# Side-chain replacements in a nanobody against a bacterial glutathione synthetase domain

The starting design is a 120-residue nanobody modelled against a bacterial protein containing a prokaryotic glutathione synthetase ATP-binding domain. It lies across a helix and a neighbouring strand, using all three complementarity-determining regions (CDRs) and part of its framework.

Target sequence: MIQKYIPEIVEGDKRILLIDGVPMEGAIARIPAEGELRGNLAAGASAVAKSLTTQDKWICDQVGPRLKELGLSLVGLDVIGDYLTEVNVTSPTCFREYKSLCDIDVASDFLDCLETKLT

Starting nanobody: EVQLVESGGGVVQPGGSLRLSCAASGFTRPLDIMYWYRQAAGIERELIASIYSDGGTRDVDSVKGRFTISRDNSENTMYLQMNSLRAEDTGLYYCAALFLDAERRAENYWGQGTLVTVSS

Modelled complex:
Amino acid sequence: MIQKYIPEIVEGDKRILLIDGVPMEGAIARIPAEGELRGNLAAGASAVAKSLTTQDKWICDQVGPRLKELGLSLVGLDVIGDYLTEVNVTSPTCFREYKSLCDIDVASDFLDCLETKLT
Amino acid sequence: EVQLVESGGGVVQPGGSLRLSCAASGFTRPLDIMYWYRQAAGIERELIASIYSDGGTRDVDSVKGRFTISRDNSENTMYLQMNSLRAEDTGLYYCAALFLDAERRAENYWGQGTLVTVSS
């Protein structure tokens, strides 16, 4: 909801997935097609892998410990420019994009996290 | 029962100062992130600054050096110190916040706004 009030949204948004408060080693940017304002993949937007910036890492450090404390084991952050705009704790997406674009198997890493907690 | 309430708006001359407050009530702990937005007449709301519960901040270039965001976690209150005010700073100033909840909710909250008018 907050994200539509940030001018940098025309440059696309980034999804950063966190497992147990720790970010994956990459982000998925959805960059609108030229002339489009939406990062909707069905509307012709592209998904690209991006490295986490210094600001992305700082954002994750600000919220990650709380996410772990609350037991929110799989969380998606939406970042526009340098601003965290949304935290998705119910149905984070982009698993396929992480696998295909970053070679990161989020589902497997999530299962490893859950197995560790069963000790 | 939860709410954000802004205060401190008013009429001020160019070059003057105001301090806005946003009091949060009904929350069981400090808000994870708090934000200031502003809206001039006929323009969409714009984010101008954010502050995290540990005091980390981010602000936009147009206010950098003139506005200072701060918070008091013991009072669950955020402030915006506005110095060197200009006519283009006139608008309705909104408090917003993000709160992470043990019930697996991440919810955004908004205040009703406080009016700042910069005029000779």
């Amino acid at each position: 909801m907050i994200q539509k009030y940030i001018p940098e949204i025309v440059e696309g948004d980034k999804r950063i997935l966190l497992i147990d408060g720790v970010p994956m080693e990459g982000a998925i940017a959805r960059i609108p097609a030229e002339g489009e304002l939406r990062g909707n993949l069905a509307a012709g937007a592209s998904a690209v892998a991006k490295s986490l910036t210094t600001q992305d890492k700082w954002i994750c450090d600000q919220v990650g410990p709380r996410l772990k404390e609350l037991g929110l084991s799989l969380v998606g952050l939406d970042v526009i420019g340098d601003y965290l705009t949304e935290v998705n704790v119910t149905s984070p997406t982009c698993f396929r994009e992480y696998k295909s674009l970053c070679d990161i198997d989020v589902a497997s890493d999530f299962l490893d996290c859950l197995e560790t907690k069963l000790t | 029962e939860v709410q954000l309430v802004e205060s401190g708006g008013g009429v001020v001359q160019p070059g003057g100062s105001l301090r806005l407050s946003c009091a949060a009530s009904g929350f069981t702990r400090p808000l994870d992130i708090m934000y200031w937005y502003r809206q001039a007449a006929g323009i969409e709301r714009e984010l101008i600054a954010s502050i995290y519960s540990d005091g980390g901040t981010r602000d936009v270039d147009s206010v950098k050096g003139r506005f200072t965001i701060s918070r008091d976690n013991s009072e669950n209150t955020m402030y915006l110190q506005m110095n060197s005010l200009r006519a283009e700073d006139t608008g309705l100033y909104y408090c917003a916040a993000l709160f992470l909840d043990a019930e697996r909710r991440a919810e955004n909250y908004w205040g009703q706004g406080t009016l700042v008018t910069v005029s000779s």

Numbering is sequential along each chain and follows no antibody scheme. Along the helix, binder Y52 rests against target W58 and Q62, and binder D32 forms a salt bridge with target R66. Along the strand, binder I33 and Y35 engage target L84, while binder L47, R58 and V60 gather around target Y83. Binder L100 spans the two elements.

All structures and changes in binding are computed predictions, unconfirmed by measurement. Each variant carries replacements in the binder and is compared with the working design, the best one up to that point.

## 1. R29->K

When R29->K is applied, contact with the target is predicted to weaken. In CDR1, R29 lies against target R66 despite their like charges. Lysine keeps the charge, yet the nanobody has no reliable placement, so the two basic residues appear not to be interchangeable here. R29 stays.

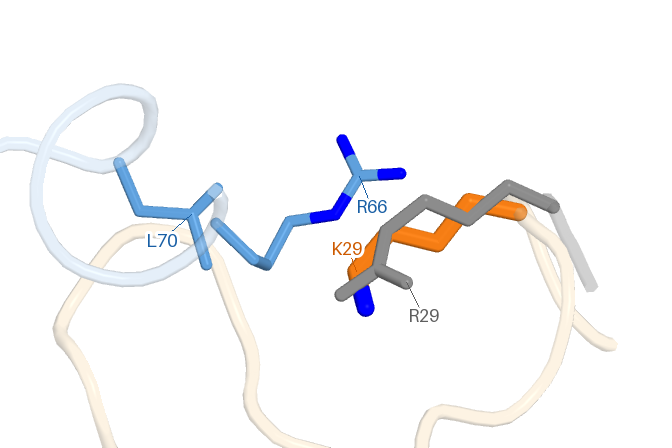
R29->K laid onto the earlier pose near target R66 and L70, with the old side chain gray, the new one orange and target residues blue. Only one of the repeated predictions is pictured each time, with dashes for its possible hydrogen bonds; the text follows the consensus of the predictions, so the two can differ.

## 2. L98->I + N108->K

The L98->I + N108->K variant is expected to bind more strongly than the working design. In CDR3, L98 only grazes target L84 and V87, whereas I98 packs against target V87. Binder position 108 trades contact with target I2 for a hydrogen bond to the backbone of target T85, and binder Y35 also leaves target I2. Either replacement could be responsible, and both are carried forward.

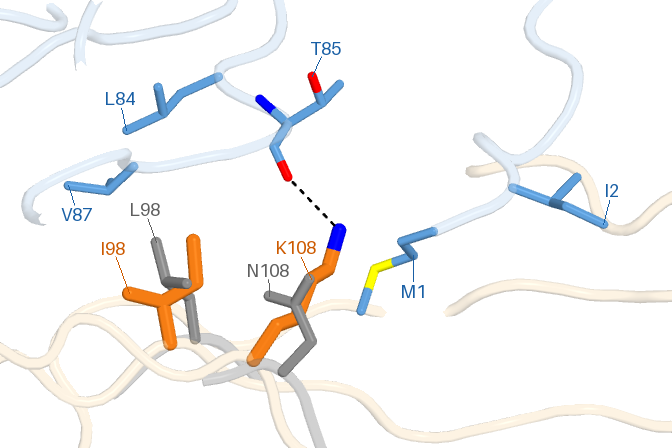
L98->I + N108->K with target M1, I2, L84, T85 and V87.

## 3. Y35->V

Of the working design and the Y35->V variant, the better predicted binder is the working design, by far. Y35 in CDR1 hydrogen-bonds to the backbone of target L84. Valine has neither the reach nor the hydroxyl for that bond, which may explain why no dependable pose emerges.

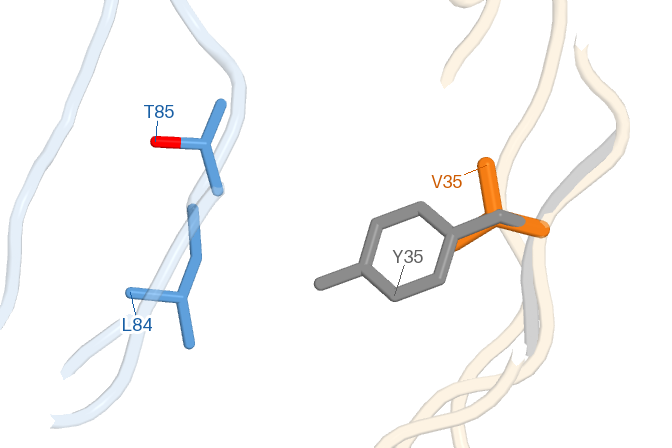
Y35->V laid onto the earlier pose, with target L84 and T85.

## 4. I98->V

With I98->V, predicted affinity for the target worsens. Valine is one carbon smaller and only brushes target V87, which binder L100 also stops contacting. The longer isoleucine probably fills this hydrophobic spot better, and it is retained.

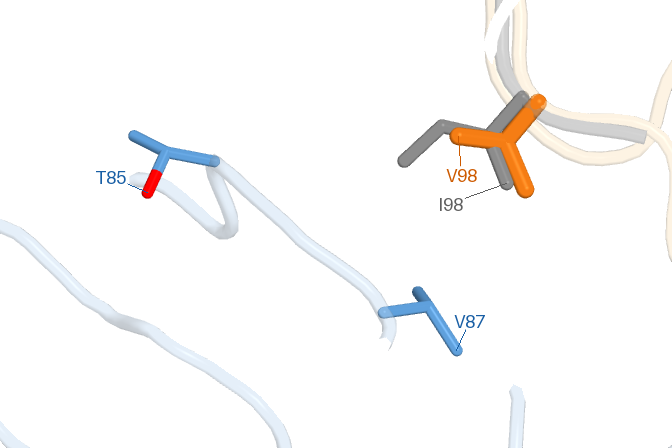
I98->V with target T85 and V87.

## 5. A106->V

After A106->V, modelled affinity stays about the same. This CDR3 position keeps its contact with target V87 and adds target V89, while binder A102 meets target L70. The extra contacts bring no evident benefit, so the working design keeps alanine.

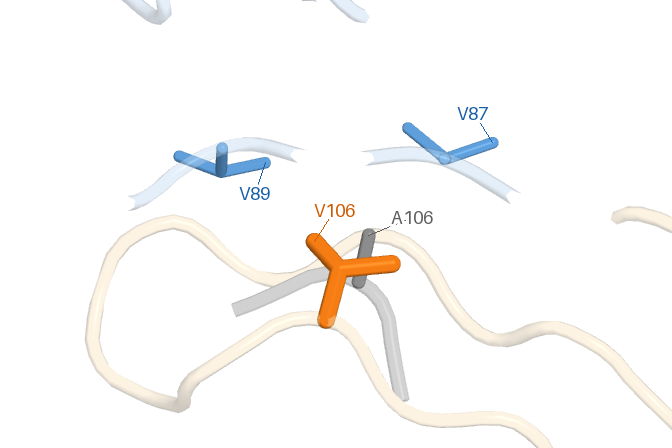
A106->V with target V87 and V89.

## 6. Y52->K

When Y52->K is applied, predicted binding weakens sharply. The tyrosine ring in CDR2 lies against target W58 and Q62, and with lysine the nanobody cannot be placed with confidence. A flexible, charged chain is probably a poor substitute for a flat aromatic surface, and Y52 remains.

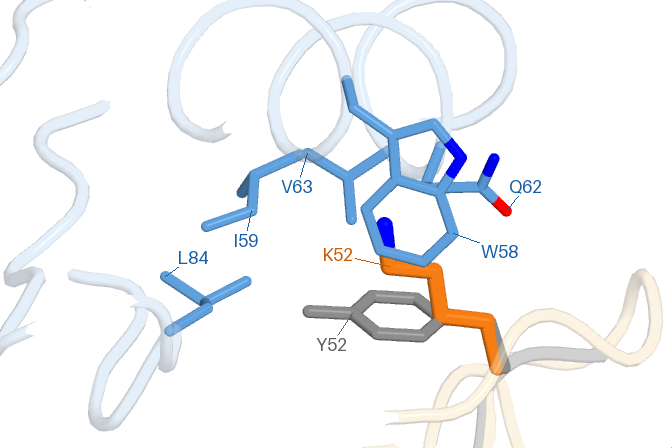
Y52->K laid onto the earlier pose, with target W58, Q62 and L84.

## 7. L100->Y

The L100->Y variant is expected to bind far more weakly than the working design. L100 in CDR3 nestles among target R66, L67 and V87, whereas tyrosine leaves the binding mode unresolved. Its larger, rigid ring may not fit between helix and strand, and leucine is kept.

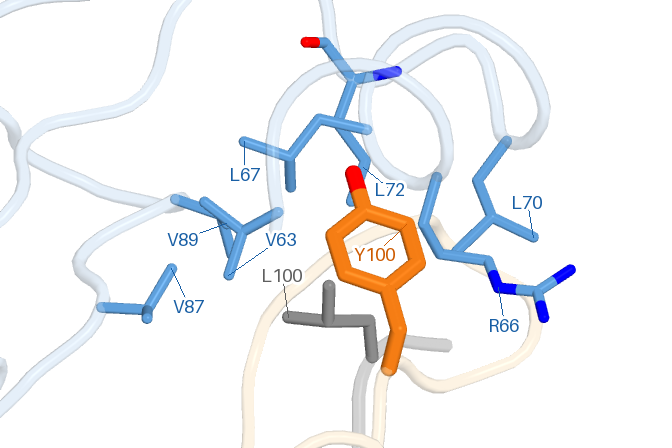
L100->Y laid onto the earlier pose, with target R66, L67 and V87.

## 8. R29->Y + R104->S

Between the working design and the R29->Y + R104->S variant, the better predicted binder is the working design. Y29 gives up target R66 and finds no steady partner. In CDR3, R104 leans on target L72, while the short S104 merely skims target V89. Lost packing at either position could account for the decline.

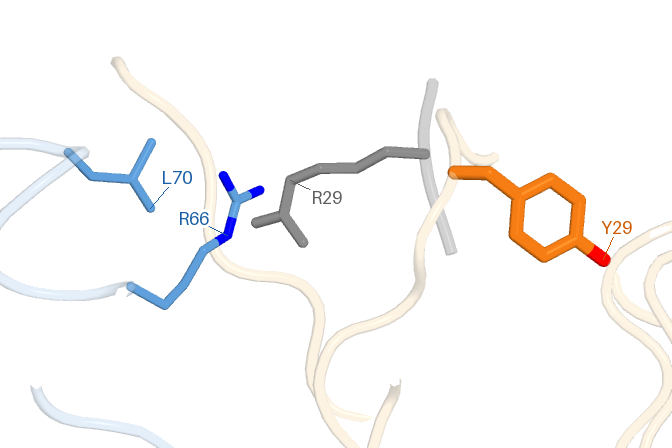
R29->Y with target R66 and L70.

## 9. R29->D

With R29->D, predicted affinity is roughly maintained. Aspartate replaces the like-charge packing against target R66 with a salt bridge, and binder A106 gains contact with target V89. The cost of desolvating the pair may offset its attraction, but the contacts alone do not explain the tie. R29 is kept.

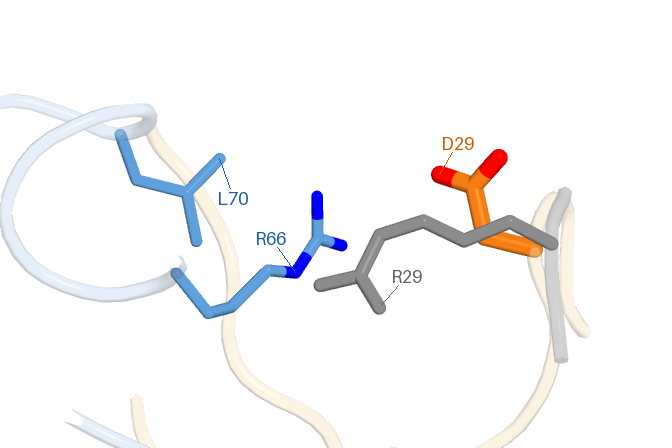
R29->D with target R66 and L70.

## 10. I33->Y

In the event of I33->Y, affinity is expected to fall steeply. I33 in CDR1 makes a nonpolar contact with target L84, and the tyrosine variant has no convincing docked arrangement. The site probably lacks room for an aromatic ring, and isoleucine stays.

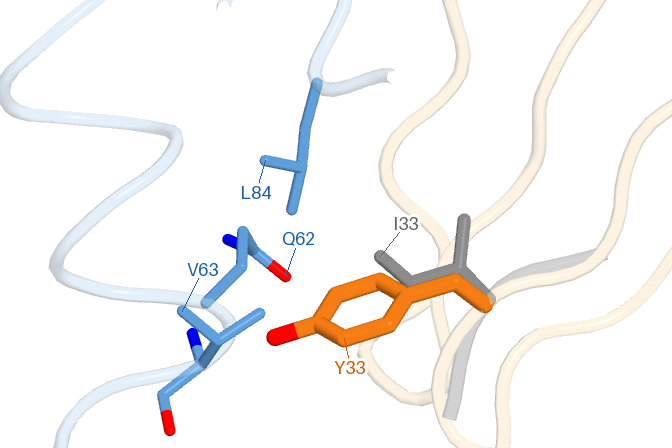
I33->Y laid onto the earlier pose, with target Q62, V63 and L84.

## 11. R105->G

When R105->G is applied, contact with the target is predicted to strengthen. R105 hardly reaches target V89, and glycine only grazes target L72 and V89. Elsewhere, binder A102 gains target L70 and binder L100 loses target V87. Glycine may let CDR3 settle differently, though the contacts give no clear explanation. G105 joins the working design.

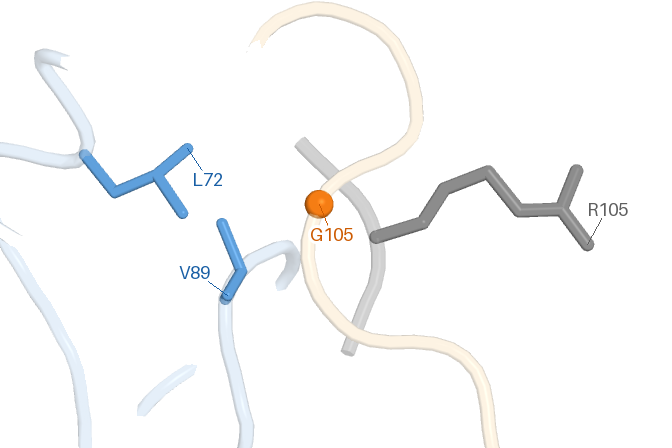
R105->G with target L72 and V89.

## 12. R29->S + Y52->D

The R29->S + Y52->D variant is expected to show much weaker binding than the working design. Beforehand, R29 contacts target R66 and Y52 covers target W58, Q62 and now L84; afterwards, no trustworthy pose remains. A carboxylate probably suits the largely nonpolar site of Y52 poorly, but the two effects are not separated. Neither replacement is kept.

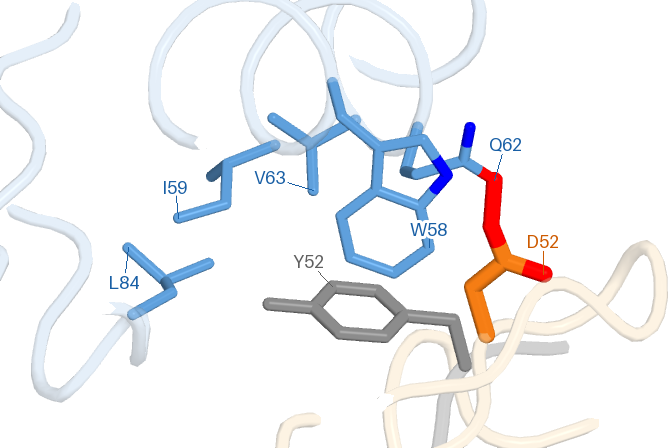
Y52->D with target W58, Q62 and L84.

## 13. Y52->R

Of the working design and the Y52->R variant, the working design is predicted to bind far better. The ring's contacts with target W58, Q62 and L84 give way to an uncertain placement. Although arginine has a planar end that can stack on tryptophan, it fares like lysine, suggesting that this patch prefers an uncharged partner.

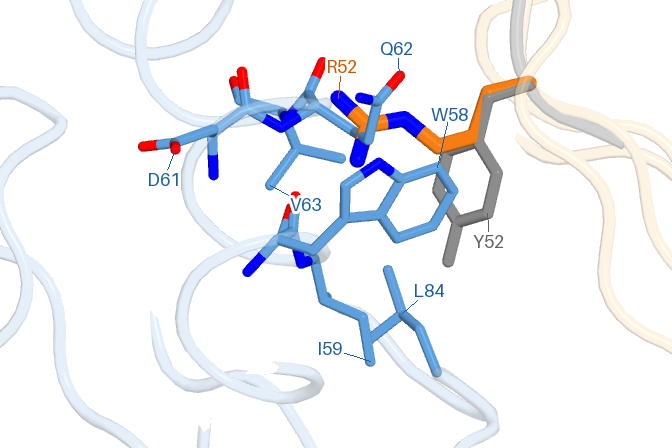
Y52->R laid onto the earlier pose, with target W58, D61, Q62 and L84.

## 14. Y35->V + L100->V

With Y35->V + L100->V, computed affinity worsens greatly. The pair shortens both the side chain bonded to the backbone of target L84 and the one lying against target R66 and L67, and the complex becomes ill defined. Y35->V alone is very costly in variant 3, so little can be inferred about L100->V. Both are dropped.

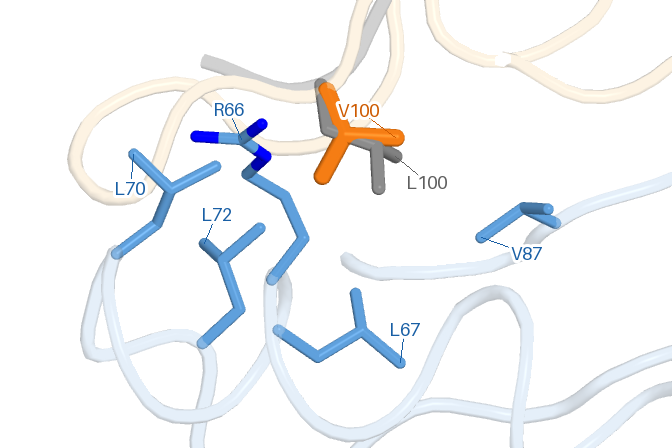
L100->V laid onto the earlier pose, with target R66, L67 and V87.

## 15. Y35->D + D59->S

After Y35->D + D59->S, affinity is expected to decrease sharply. In the working design, Y35 bonds to the backbone of target L84, and D59 in CDR2 makes a backbone hydrogen bond with target Y83. The variant has no reliable pose and is set aside. Loss of tyrosine is a plausible cause, although serine may contribute.

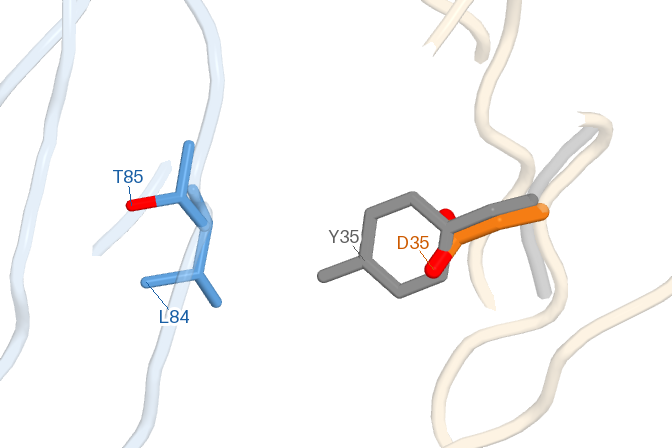
Y35->D with target L84 and T85.

## 16. D54->T

When D54->T is applied, modelled binding strengthens. Both side chains at this CDR2 position hydrogen-bond to target Q62, but threonine also packs against it. Its hydroxyl presumably preserves the polar interaction while its methyl group adds contact surface. T54 is carried forward.

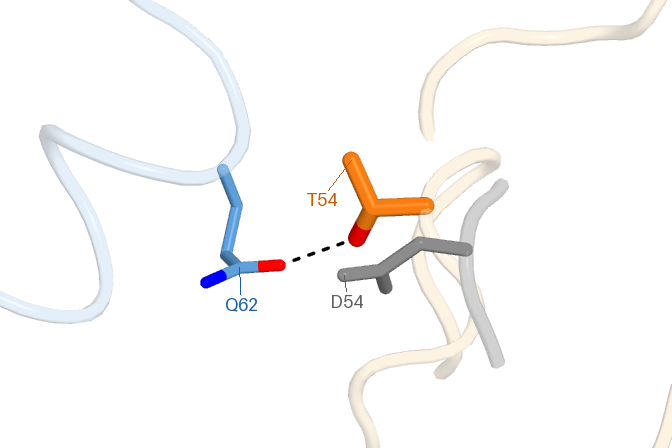
D54->T with target Q62.

## 17. I33->W + A106->V

The I33->W + A106->V variant is predicted to bind far more weakly than the working design. I33 and A106 normally touch target L84 and V87, respectively, but this variant cannot be positioned reliably. Since A106->V is neutral in an earlier background and I33->Y is costly, the bulk of tryptophan is the likelier cause. Neither is adopted.

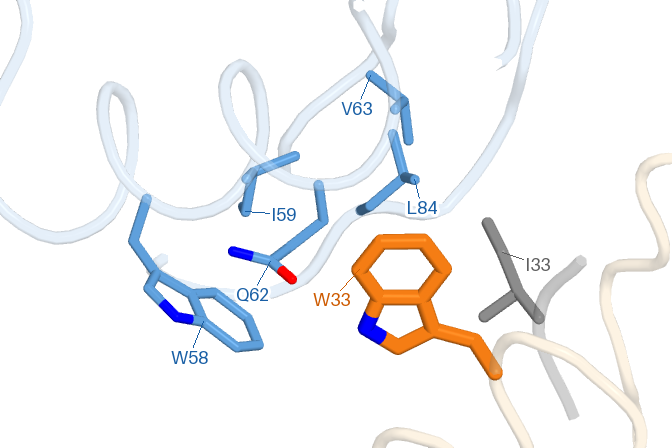
I33->W with target W58, Q62, V63 and L84.

## 18. Y35->M + G105->Q

Between the working design and the Y35->M + G105->Q variant, the better predicted binder is the working design. Methionine loses the backbone hydrogen bond and scarcely reaches target L84. Q105 packs against target V89 and hydrogen-bonds to target T90, while binder A102 leaves target L70. The gains apparently fail to offset the losses, though neither replacement is examined alone.

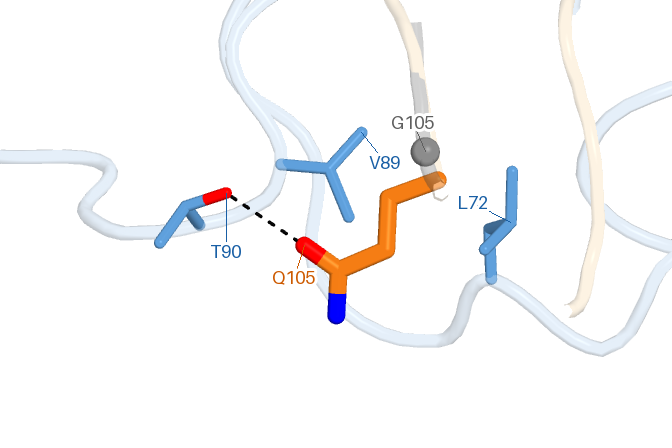
G105->Q with target L72, V89 and T90.

## The resulting design and what the target favors

The best design overall is variant 16, which carries L98->I + N108->K + R105->G + D54->T. It is predicted to bind far better than the start, and its interface is modelled with moderate confidence.

Final nanobody: EVQLVESGGGVVQPGGSLRLSCAASGFTRPLDIMYWYRQAAGIERELIASIYSTGGTRDVDSVKGRFTISRDNSENTMYLQMNSLRAEDTGLYYCAAIFLDAERGAEKYWGQGTLVTVSS

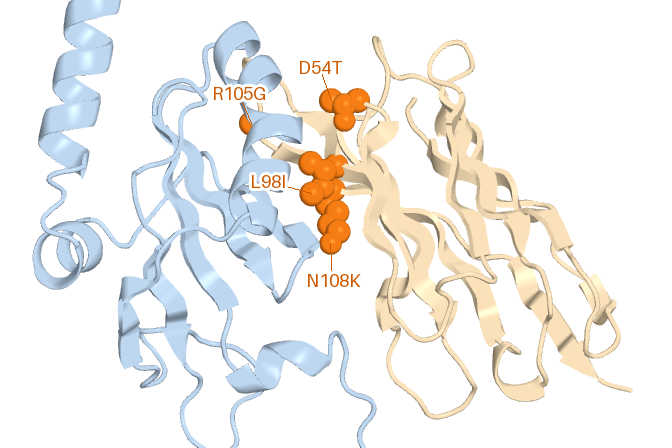
The final complex, with the target pale blue, the binder pale orange and side chains that differ from the start as orange spheres.

The predictions favor a closely fitted, largely hydrophobic interface carried by binder positions 33, 35, 52 and 100. Target L84 is best served by a compact aliphatic residue at 33 and a tyrosine at 35 that reaches its backbone. The target helix favors the uncharged ring of binder Y52 against its W58, Q62 and V63, and binder L100 fits among target R66, L67 and V87.

Around this core, the predictions favor threonine at binder position 54, which both bonds to and packs against target Q62, isoleucine over valine at 98, and glycine over arginine at 105. The contribution of binder K108 is unresolved, and its hydrogen bond is not among the final contacts. Binder D32 pairs with target R66, and binder L47, R58 and V60 cover target Y83, but none of these four is varied.

The predictions argue against aromatic bulk at binder positions 33 and 100, charge at 52, and loss of the tyrosine at 35. They also caution that an added salt bridge or packing contact, as at binder positions 29 and 106, need not improve expected affinity.